# Swap by swap: a helical minibinder against a UPF0033 domain

The surface in question is a mostly greasy patch where a loop runs into a helix, with a second helix alongside. Acidic and basic side chains ring it, so a binder needs both nonpolar packing and well-placed charge. The target is a UPF0033 domain-containing protein from unclassified Candidatus Rokubacteria, and the binder is a 94-residue helical minibinder. Everything here is computed, not measured: the structures are models, and each swap's effect was inferred from how favorably a structure prediction model judged the interface. Whether any of these designs really binds is unknown.

Target sequence: MPVMADRKIDCVGLFCPVPILRVRDALRHMQPGQVLEMVSDDPAAPADMQSWAARSGHELVASDRHGPVFRFVVRKSR

Starting binder sequence: MPYSKEEYKELIRAFLRKLAEEFIKEAKSMSDEEIEREAREFVEAMKKALGIPPDPEKYVRPVRGLMRNIKRTGSEEDLEKYIEDVLRYYFEPD

Modelled complex:
Amino acid sequence: MPVMADRKIDCVGLFCPVPILRVRDALRHMQPGQVLEMVSDDPAAPADMQSWAARSGHELVASDRHGPVFRFVVRKSR
Amino acid sequence: MPYSKEEYKELIRAFLRKLAEEFIKEAKSMSDEEIEREAREFVEAMKKALGIPPDPEKYVRPVRGLMRNIKRTGSEEDLEKYIEDVLRYYFEPD
């Protein structure tokens, strides 16, 4: 069952640290429990998102690959 | 601690600007493997010069990304934006 996102951001064509900064900026305007979807074609994105989620305390709910594009689903924890 | 947070930020900015200005001249000819090696060497030199505590992946990933952004666009007008993004990542809270 797909996770429905409260907000979506497109980071295709952007490399570290830009996707992380955009995720942080987007979450600032969201409420705890809400879900953000981000897509990226940066090969470093899976490792970046895992490391960032661990540091920030937000939940990385999904991490998928669809060809050259990675899709991440983050739940705001606080 | 020899430097304040703001002093570290400006010293790191100077390191990044030098890297960006030098790399844009060679960007077309460098492979992803060469970029990775250069980013790691740059961070080691910066760490040695500034005495920054070890967290190599935090410092390497944004430098690698900056170099990849420069290679992708070839844009001299965007260099300061790429540098500022790295500084935001290093110094802004998660």

In the starting model, binder helix 3 lay over the target's loop around F15 and C16, while helix 4 packed along the target helix carrying P17, I20 and L21. The binder's C-terminal tail reached R24 and R55. Each candidate below was built on the baseline, meaning the best design so far.

## P62L

Binder P62, on helix 3, packed against target C16 and P17. This candidate replaced it with leucine, another nonpolar residue.

For the P62L candidate, predicted affinity for the target fell relative to the baseline, so P62 stayed. The model offered no trustworthy placement for L62. Since both residues are greasy, a mismatch in size or shape is a likelier cause than polarity.

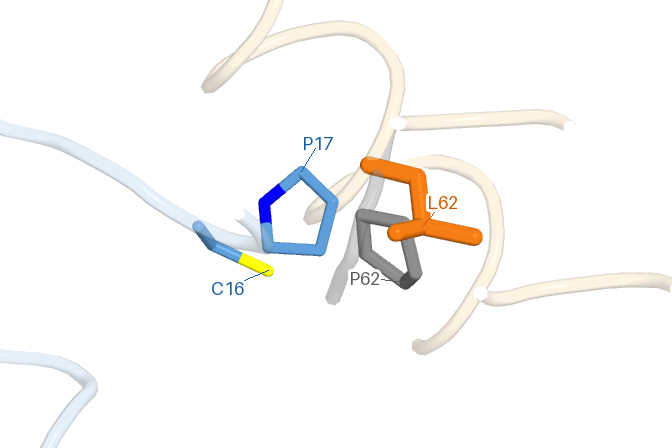
P62L in close-up, with the old side chain in gray, the new one in orange, and target residues C16 and P17 in blue. Each close-up shows one of several predicted models, with close polar atoms joined by dashes; the text counts only contacts that most of the models share.

## P62M, R88D, Y89Q and P93Y

This candidate changed P62 again, along with three residues near the binder's C-terminus. On helix 4, R88 packed on target L21 and formed a salt bridge with D25, though it also sat near the like-charged R24 and R28. Its neighbor Y89 packed on P17 and I20. In the tail, P93 made a hydrogen bond to R24 through its own backbone.

The four swaps together gave what was likely a poorer binder than the baseline, and none was kept. The new side chains could not be placed reliably. R88D would put a negative charge near D25, which may have contributed, but the swaps can't be separated.

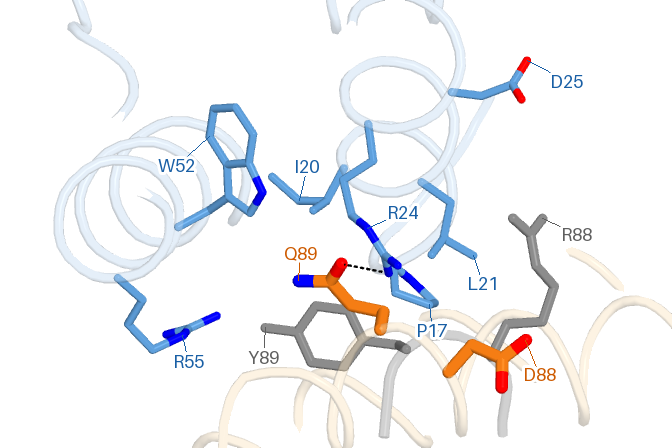
Y89Q and R88D in close-up, with target residues P17, I20, L21, R24, D25, W52 and R55.

## R72F, V86K and R88E

Binder R72, on helix 3, used its side chain to hydrogen-bond to the backbone of target G13 and also packed there. V86, on helix 4, only grazed P17. R88 was still the partner of D25. The swaps brought in an aromatic ring, a positive charge and a negative charge, respectively.

This candidate's affinity probably sank below the baseline's, and the baseline was unchanged. No dependable contacts emerged for the new residues. R88E again set like charge against D25, a plausible share of the problem, though F72 and K86 could equally be involved.

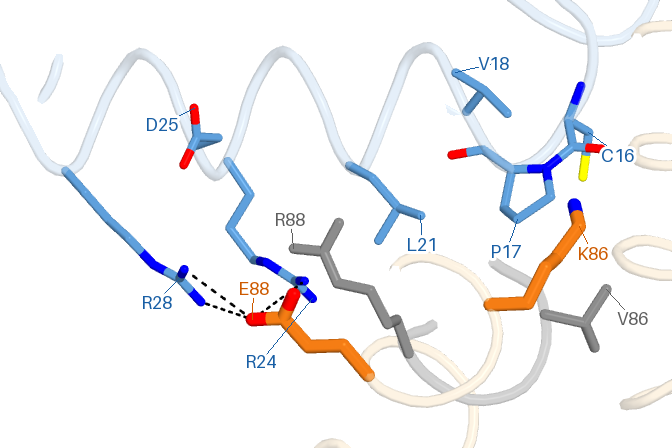
R88E and V86K in close-up, with target residues C16, P17, V18, L21, R24, D25 and R28.

## V86A

Here V86 was changed alone, to the smaller alanine. In the baseline its contact with target P17 was slight.

For the V86A candidate, predicted affinity for the target fell relative to the baseline, and valine stayed. A86 had no firmly modelled position. Alanine offers less nonpolar surface next to P17, which may be the reason, although the original contact was so light that it explains little.

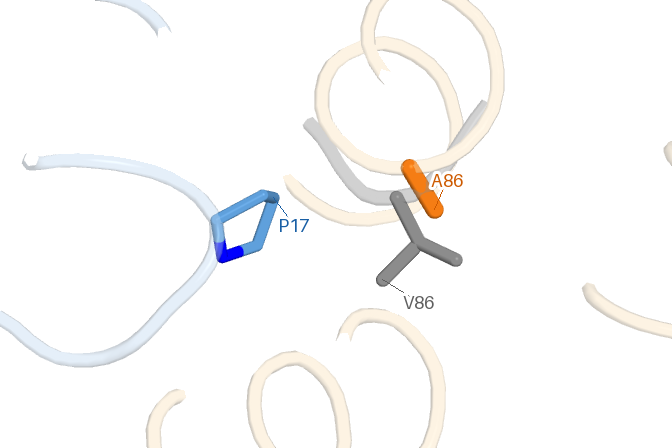
V86A in close-up, with target residue P17.

## R68K

Binder R68, on helix 3, packed on target F15. Lysine keeps the positive charge on a different side chain.

R68K made for what was likely a better binder than the baseline, and it was carried forward. K68 still packed on F15, so the listed contacts don't explain the gain.

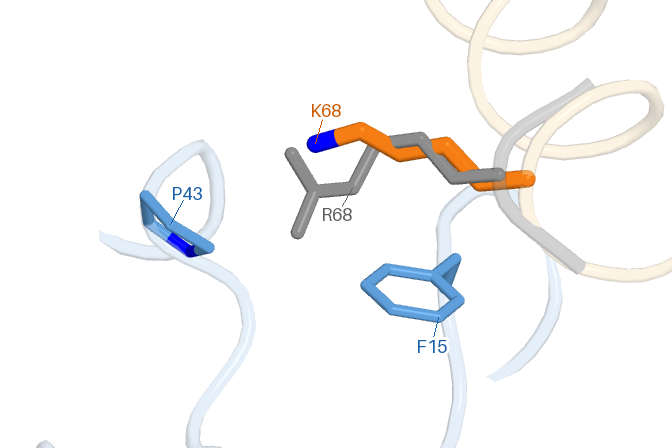
R68K in close-up, with target residues F15 and P43.

## N69R

Next to it on helix 3, binder N69 also packed on target F15. This swap put a longer, positively charged side chain there.

The N69R candidate's affinity probably stayed level with the baseline's, so N69 was kept. R69 merely brushed F15. Elsewhere, K68 picked up a salt bridge with D42, and Y82 packed on P17 and hydrogen-bonded through its side chain to the backbone of C16, while D85 lost its packing on P17. These gains and losses may have roughly cancelled.

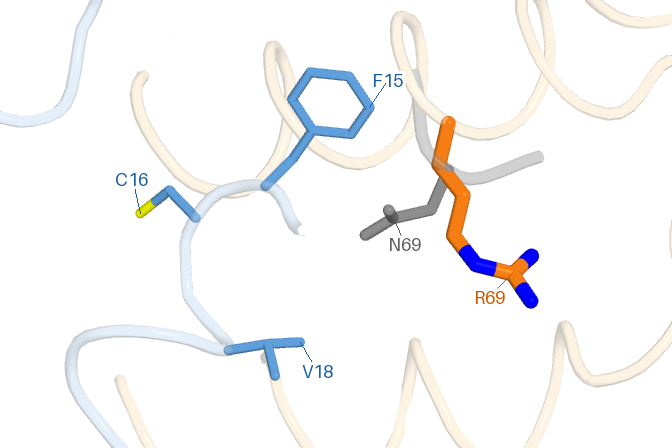
N69R in close-up, with target residues F15, C16 and V18.

## R61A

Binder R61, near the start of helix 3, formed a salt bridge with target D48 and a hydrogen bond with S51, but it also sat close to the like-charged R55. Alanine removed all of that.

For the R61A candidate, predicted affinity for the target rose relative to the baseline, and A61 became part of it. The new residue touched C16 and D48 only lightly. Relief from the repulsion near R55 may have outweighed the lost polar contacts.

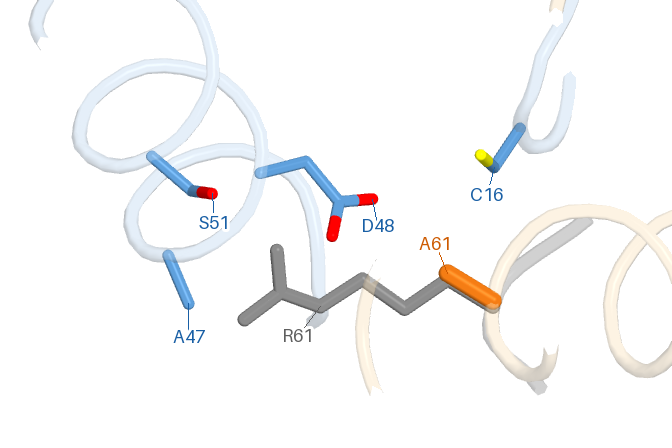
R61A in close-up, with target residues C16, A47, D48 and S51.

## P62V, V86N and D94Y

Binder P62 still packed on target C16 and P17, and V86 still grazed P17. D94, the last residue of the tail, formed salt bridges with R24 and R55 and packed on S56. The candidate changed all three.

The combination was likely a much poorer binder than the baseline, and all three swaps were dropped. Their contacts could not be modelled with confidence. D94Y removes a negative charge from beside two arginines, a reasonable suspect, but not an isolated one.

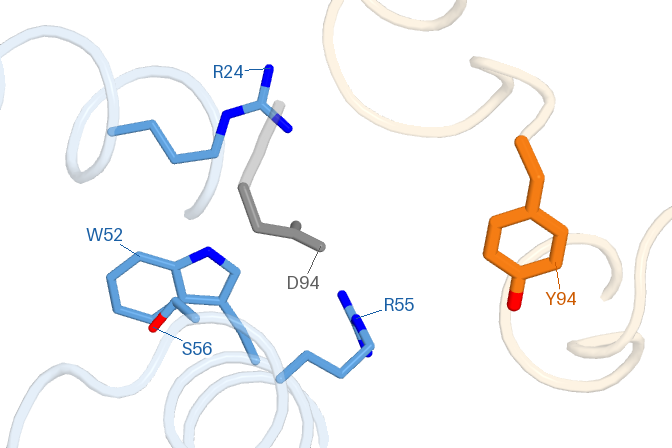
D94Y in close-up, the variant laid onto the earlier design's pose, with target residues R24, W52, R55 and S56.

## Y89E

In the baseline, binder Y89 on helix 4 packed on target P17 and I20 and hydrogen-bonded to R55. This candidate changed only that residue, to glutamate.

The Y89E candidate's affinity probably sank far below the baseline's, and tyrosine stayed. The model settled on no clear contacts for E89. Glutamate brings charge and no aromatic ring to a nonpolar spot, and R55 nearby evidently did not make up for that in the prediction.

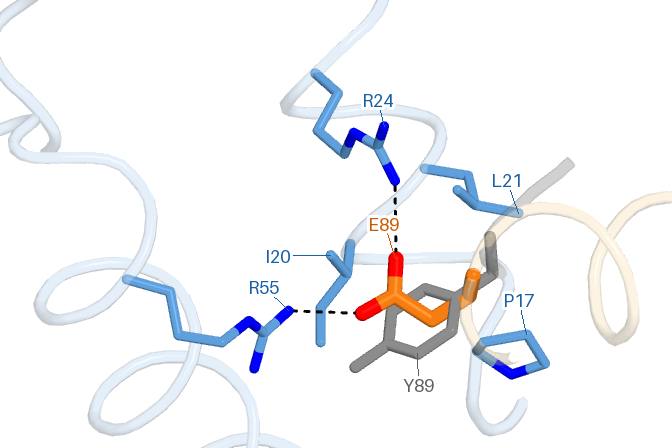
Y89E in close-up, with target residues P17, I20, L21, R24 and R55.

## A61G, R72K, Y89T and D94G

This set spanned helix 3, helix 4 and the tail. A61 lightly touched target C16 and D48, and R72 did the same with G13 and F15. Y89 packed on P17 and I20 and bonded to R55, while D94 held its salt bridges to R24 and R55.

For this candidate, predicted affinity for the target fell steeply relative to the baseline, which stood. None of the new side chains had a reliable position. Y89T and D94G together remove an aromatic ring and a negative charge, which likely hurt, but the share of each swap is unknown.

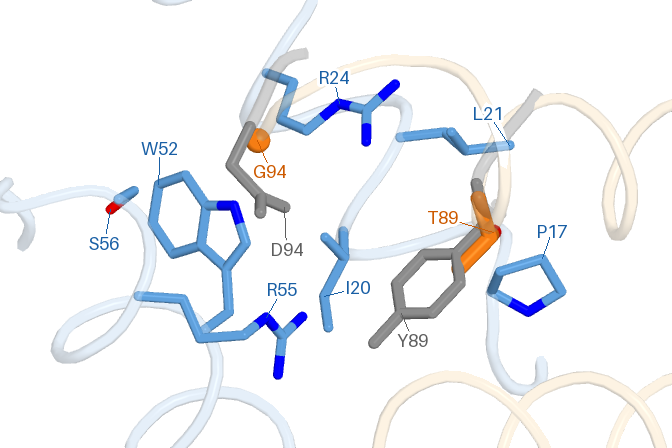
Y89T and D94G in close-up, the variant laid onto the earlier design's pose, with target residues P17, I20, L21, R24, W52, R55 and S56.

## L66D

Binder L66, on helix 3, made only slight contact with target C16. The swap placed an acidic residue there.

L66D was likely a far poorer binder than the baseline, and leucine was retained. D66 could not be positioned with any certainty. A charge replacing a greasy side chain is the probable trouble, yet so slight a contact doesn't account for so large a drop.

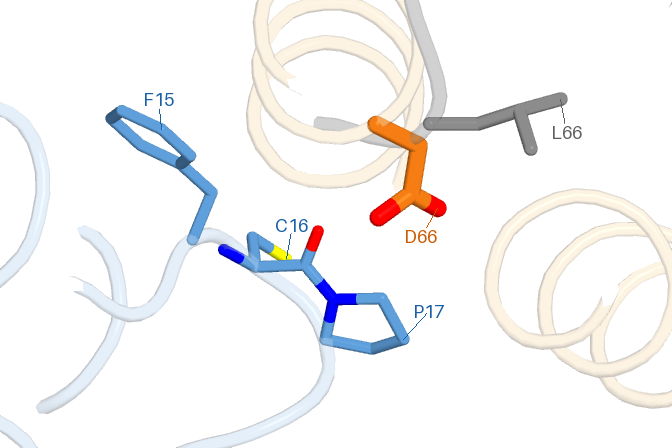
L66D in close-up, the variant laid onto the earlier design's pose, with target residues F15, C16 and P17.

## N69R, D78A and K81E

N69R returned on the newer baseline, with two companions. N69 packed on target F15. D78, in the loop before helix 4, and K81, on helix 4, had no steady contact with the target.

The combined candidate's affinity probably rose above the baseline's, and all three swaps were carried forward. R69 packed on F15, while A78 and E81 still made no steady contact. Y82 now packed on P17 and V18, and its side chain hydrogen-bonded to the backbone of C16. D85 lost its packing on P17, and R88 lost a backbone hydrogen bond to R24. The firmer Y82 contacts may explain the gain, but no single swap can claim it.

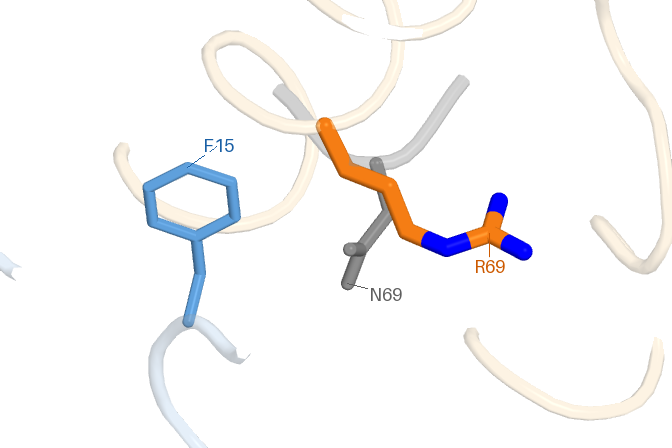
N69R in close-up, with target residue F15.

## R64I, G65I, R88V and E92Q

Three of these swaps removed charge. On helix 3, binder R64 formed a salt bridge with target D48, and G65 beside it grazed F15 and C16. On helix 4, R88 paired with D25 and packed on L21. In the tail, E92 paired with R24.

For this candidate, predicted affinity for the target dropped sharply relative to the baseline, and nothing was kept. The replacements had no convincing modelled contacts. Losing three charged partners at once is the likeliest reason, though the bulk added at G65 can't be ruled out.

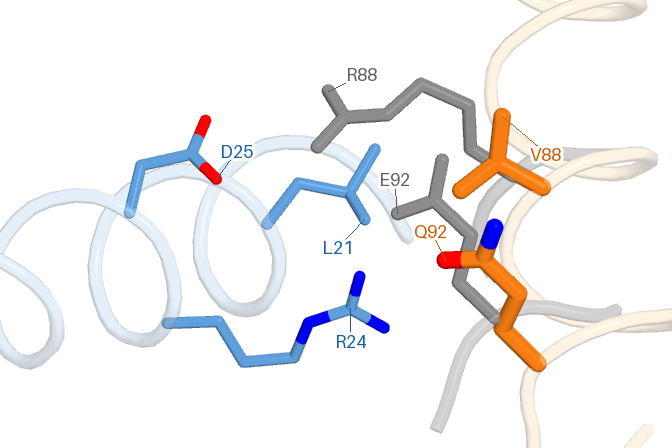
R88V and E92Q in close-up, the variant laid onto the earlier design's pose, with target residues L21, R24 and D25.

## P62S, G65N, K68E and R69Q

All four positions lie on helix 3. P62 packed on target C16 and P17, and G65 grazed F15 and C16. K68 packed on F15 and formed a salt bridge with D42, and R69 packed on F15.

Together these swaps made what was likely a far poorer binder than the baseline, which remained in place. The model could not settle how the new residues met the target. K68E would turn attraction to D42 into repulsion, a probable contributor among several.

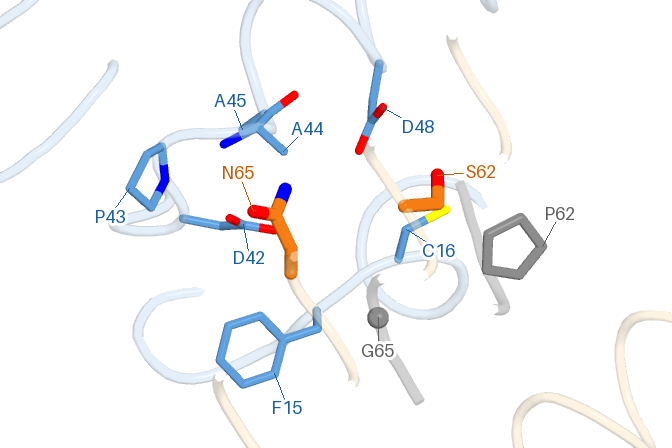
P62S and G65N in close-up, the variant laid onto the earlier design's pose, with target residues F15, C16, D42, P43, A44, A45 and D48.

## A61L, R64L and R72A

Binder A61 now packed on target C16, and R64 held its salt bridge with D48. R72 packed on G13 and F15, with its side chain hydrogen-bonded to the backbone of G13. The swaps enlarged the first and stripped the charge from the other two.

This candidate's affinity probably sank well below the baseline's, and all three original residues stayed. No solid contacts could be assigned to the new ones. The loss of two positively charged side chains that had polar partners may be to blame, with the larger L61 a further possibility.

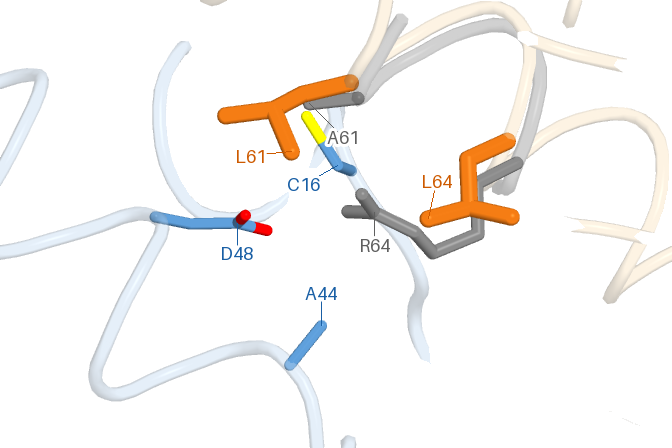
A61L and R64L in close-up, with target residues C16, A44 and D48.

## I24A, R72K, D85L and V86I

Binder I24, on helix 1, had no steady contact with the target. R72 still held G13 and F15. On helix 4, D85 packed on L21 and V86 packed on P17.

For this candidate, predicted affinity for the target rose relative to the baseline, and all four swaps were carried forward. K72 kept the hydrogen bond to the backbone of G13 and packed on F15, L85 packed on L21, and I86 packed on P17. R69 lost its packing on F15. A nonpolar residue in place of D85 suits L21 better and may have helped, but the four swaps were not separated.

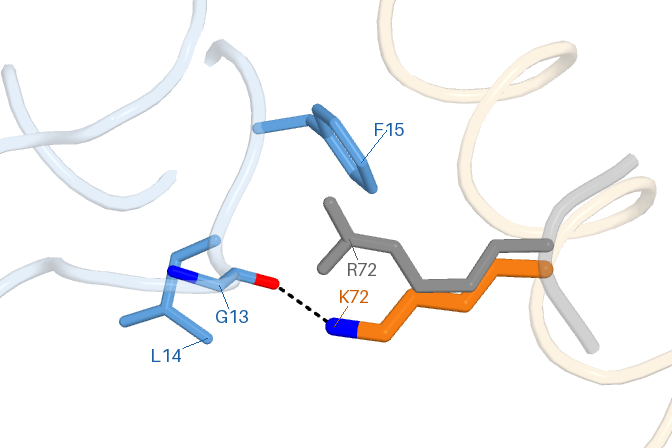
R72K in close-up, with target residues G13, L14 and F15.

## K58F, Y82H and L85A

Binder K58, on helix 3, packed on target R55 despite the like charge. On helix 4, Y82 packed on P17 and V18 and hydrogen-bonded through its side chain to the backbone of F15 and C16. L85 packed on L21.

The result was likely a poorer binder than the baseline, and the swaps were not adopted. F58 still packed on R55. H82 packed on F15 and P17 but kept only the hydrogen bond to C16, and A85 made just glancing contacts. The smaller nonpolar surface at 85 is one likely reason, with the weaker Y82 replacement another.

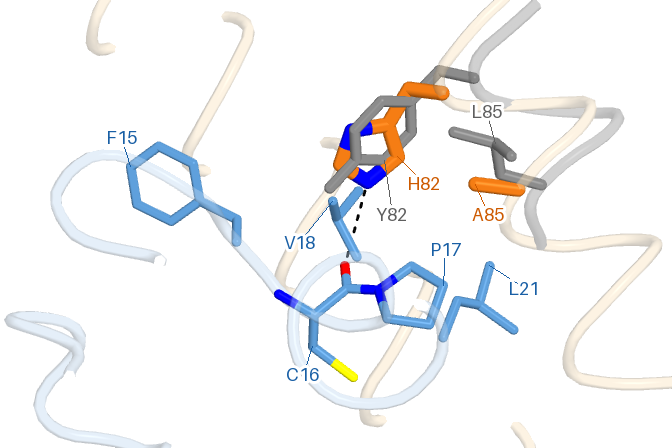
Y82H and L85A in close-up, with target residues F15, C16, P17, V18 and L21.

## The overall best

The best design was the one that took in I24A, R72K, D85L and V86I on top of R68K, R61A, N69R, D78A and K81E. It was predicted to bind far better than the starting design, with a confidently modelled interface.

Final binder sequence: MPYSKEEYKELIRAFLRKLAEEFAKEAKSMSDEEIEREAREFVEAMKKALGIPPDPEKYVAPVRGLMKRIKKTGSEEALEEYIELILRYYFEPD

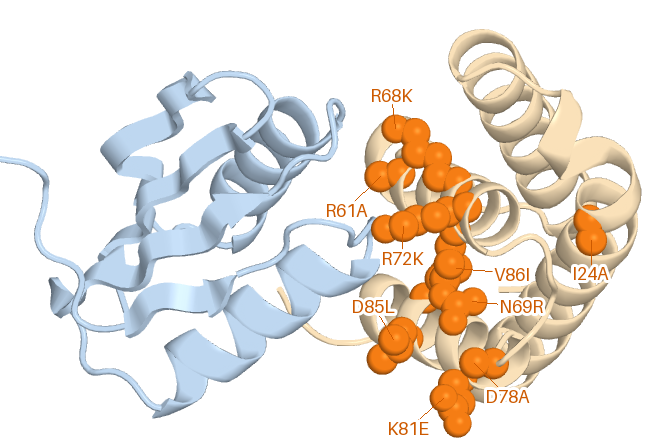
The whole final complex, with the target in pale blue, the binder in pale orange, and side chains that differ from the start shown as orange spheres.

## What this target wants from a binder

The predictions favor a nonpolar core framed by matched charges. Y89 is the clearest anchor: it covers P17 and I20, and glutamate alone there was heavily penalized. P62 should stay proline, since leucine alone was worse and no bundle replacing it did well. L66 should stay greasy. At 86, alanine alone was worse, while isoleucine arrived in a successful group. Leucine at 85 and tyrosine at 82 also look favorable, though neither was tested alone.

Around that core, the predictions favor positive charge at 64, 68, 72 and 88, facing D48, D42, the G13 backbone and D25, and negative charge at 92 and 94, facing R24 and R55. Only R68K was isolated, so the case for the other charges rests on grouped swaps. Position 61 is the exception: small alanine beat arginine near R55.

What to avoid, on these predictions, is acid facing D25 or D42, charge or lost aromaticity at 89, and extra positive charge crowding R55.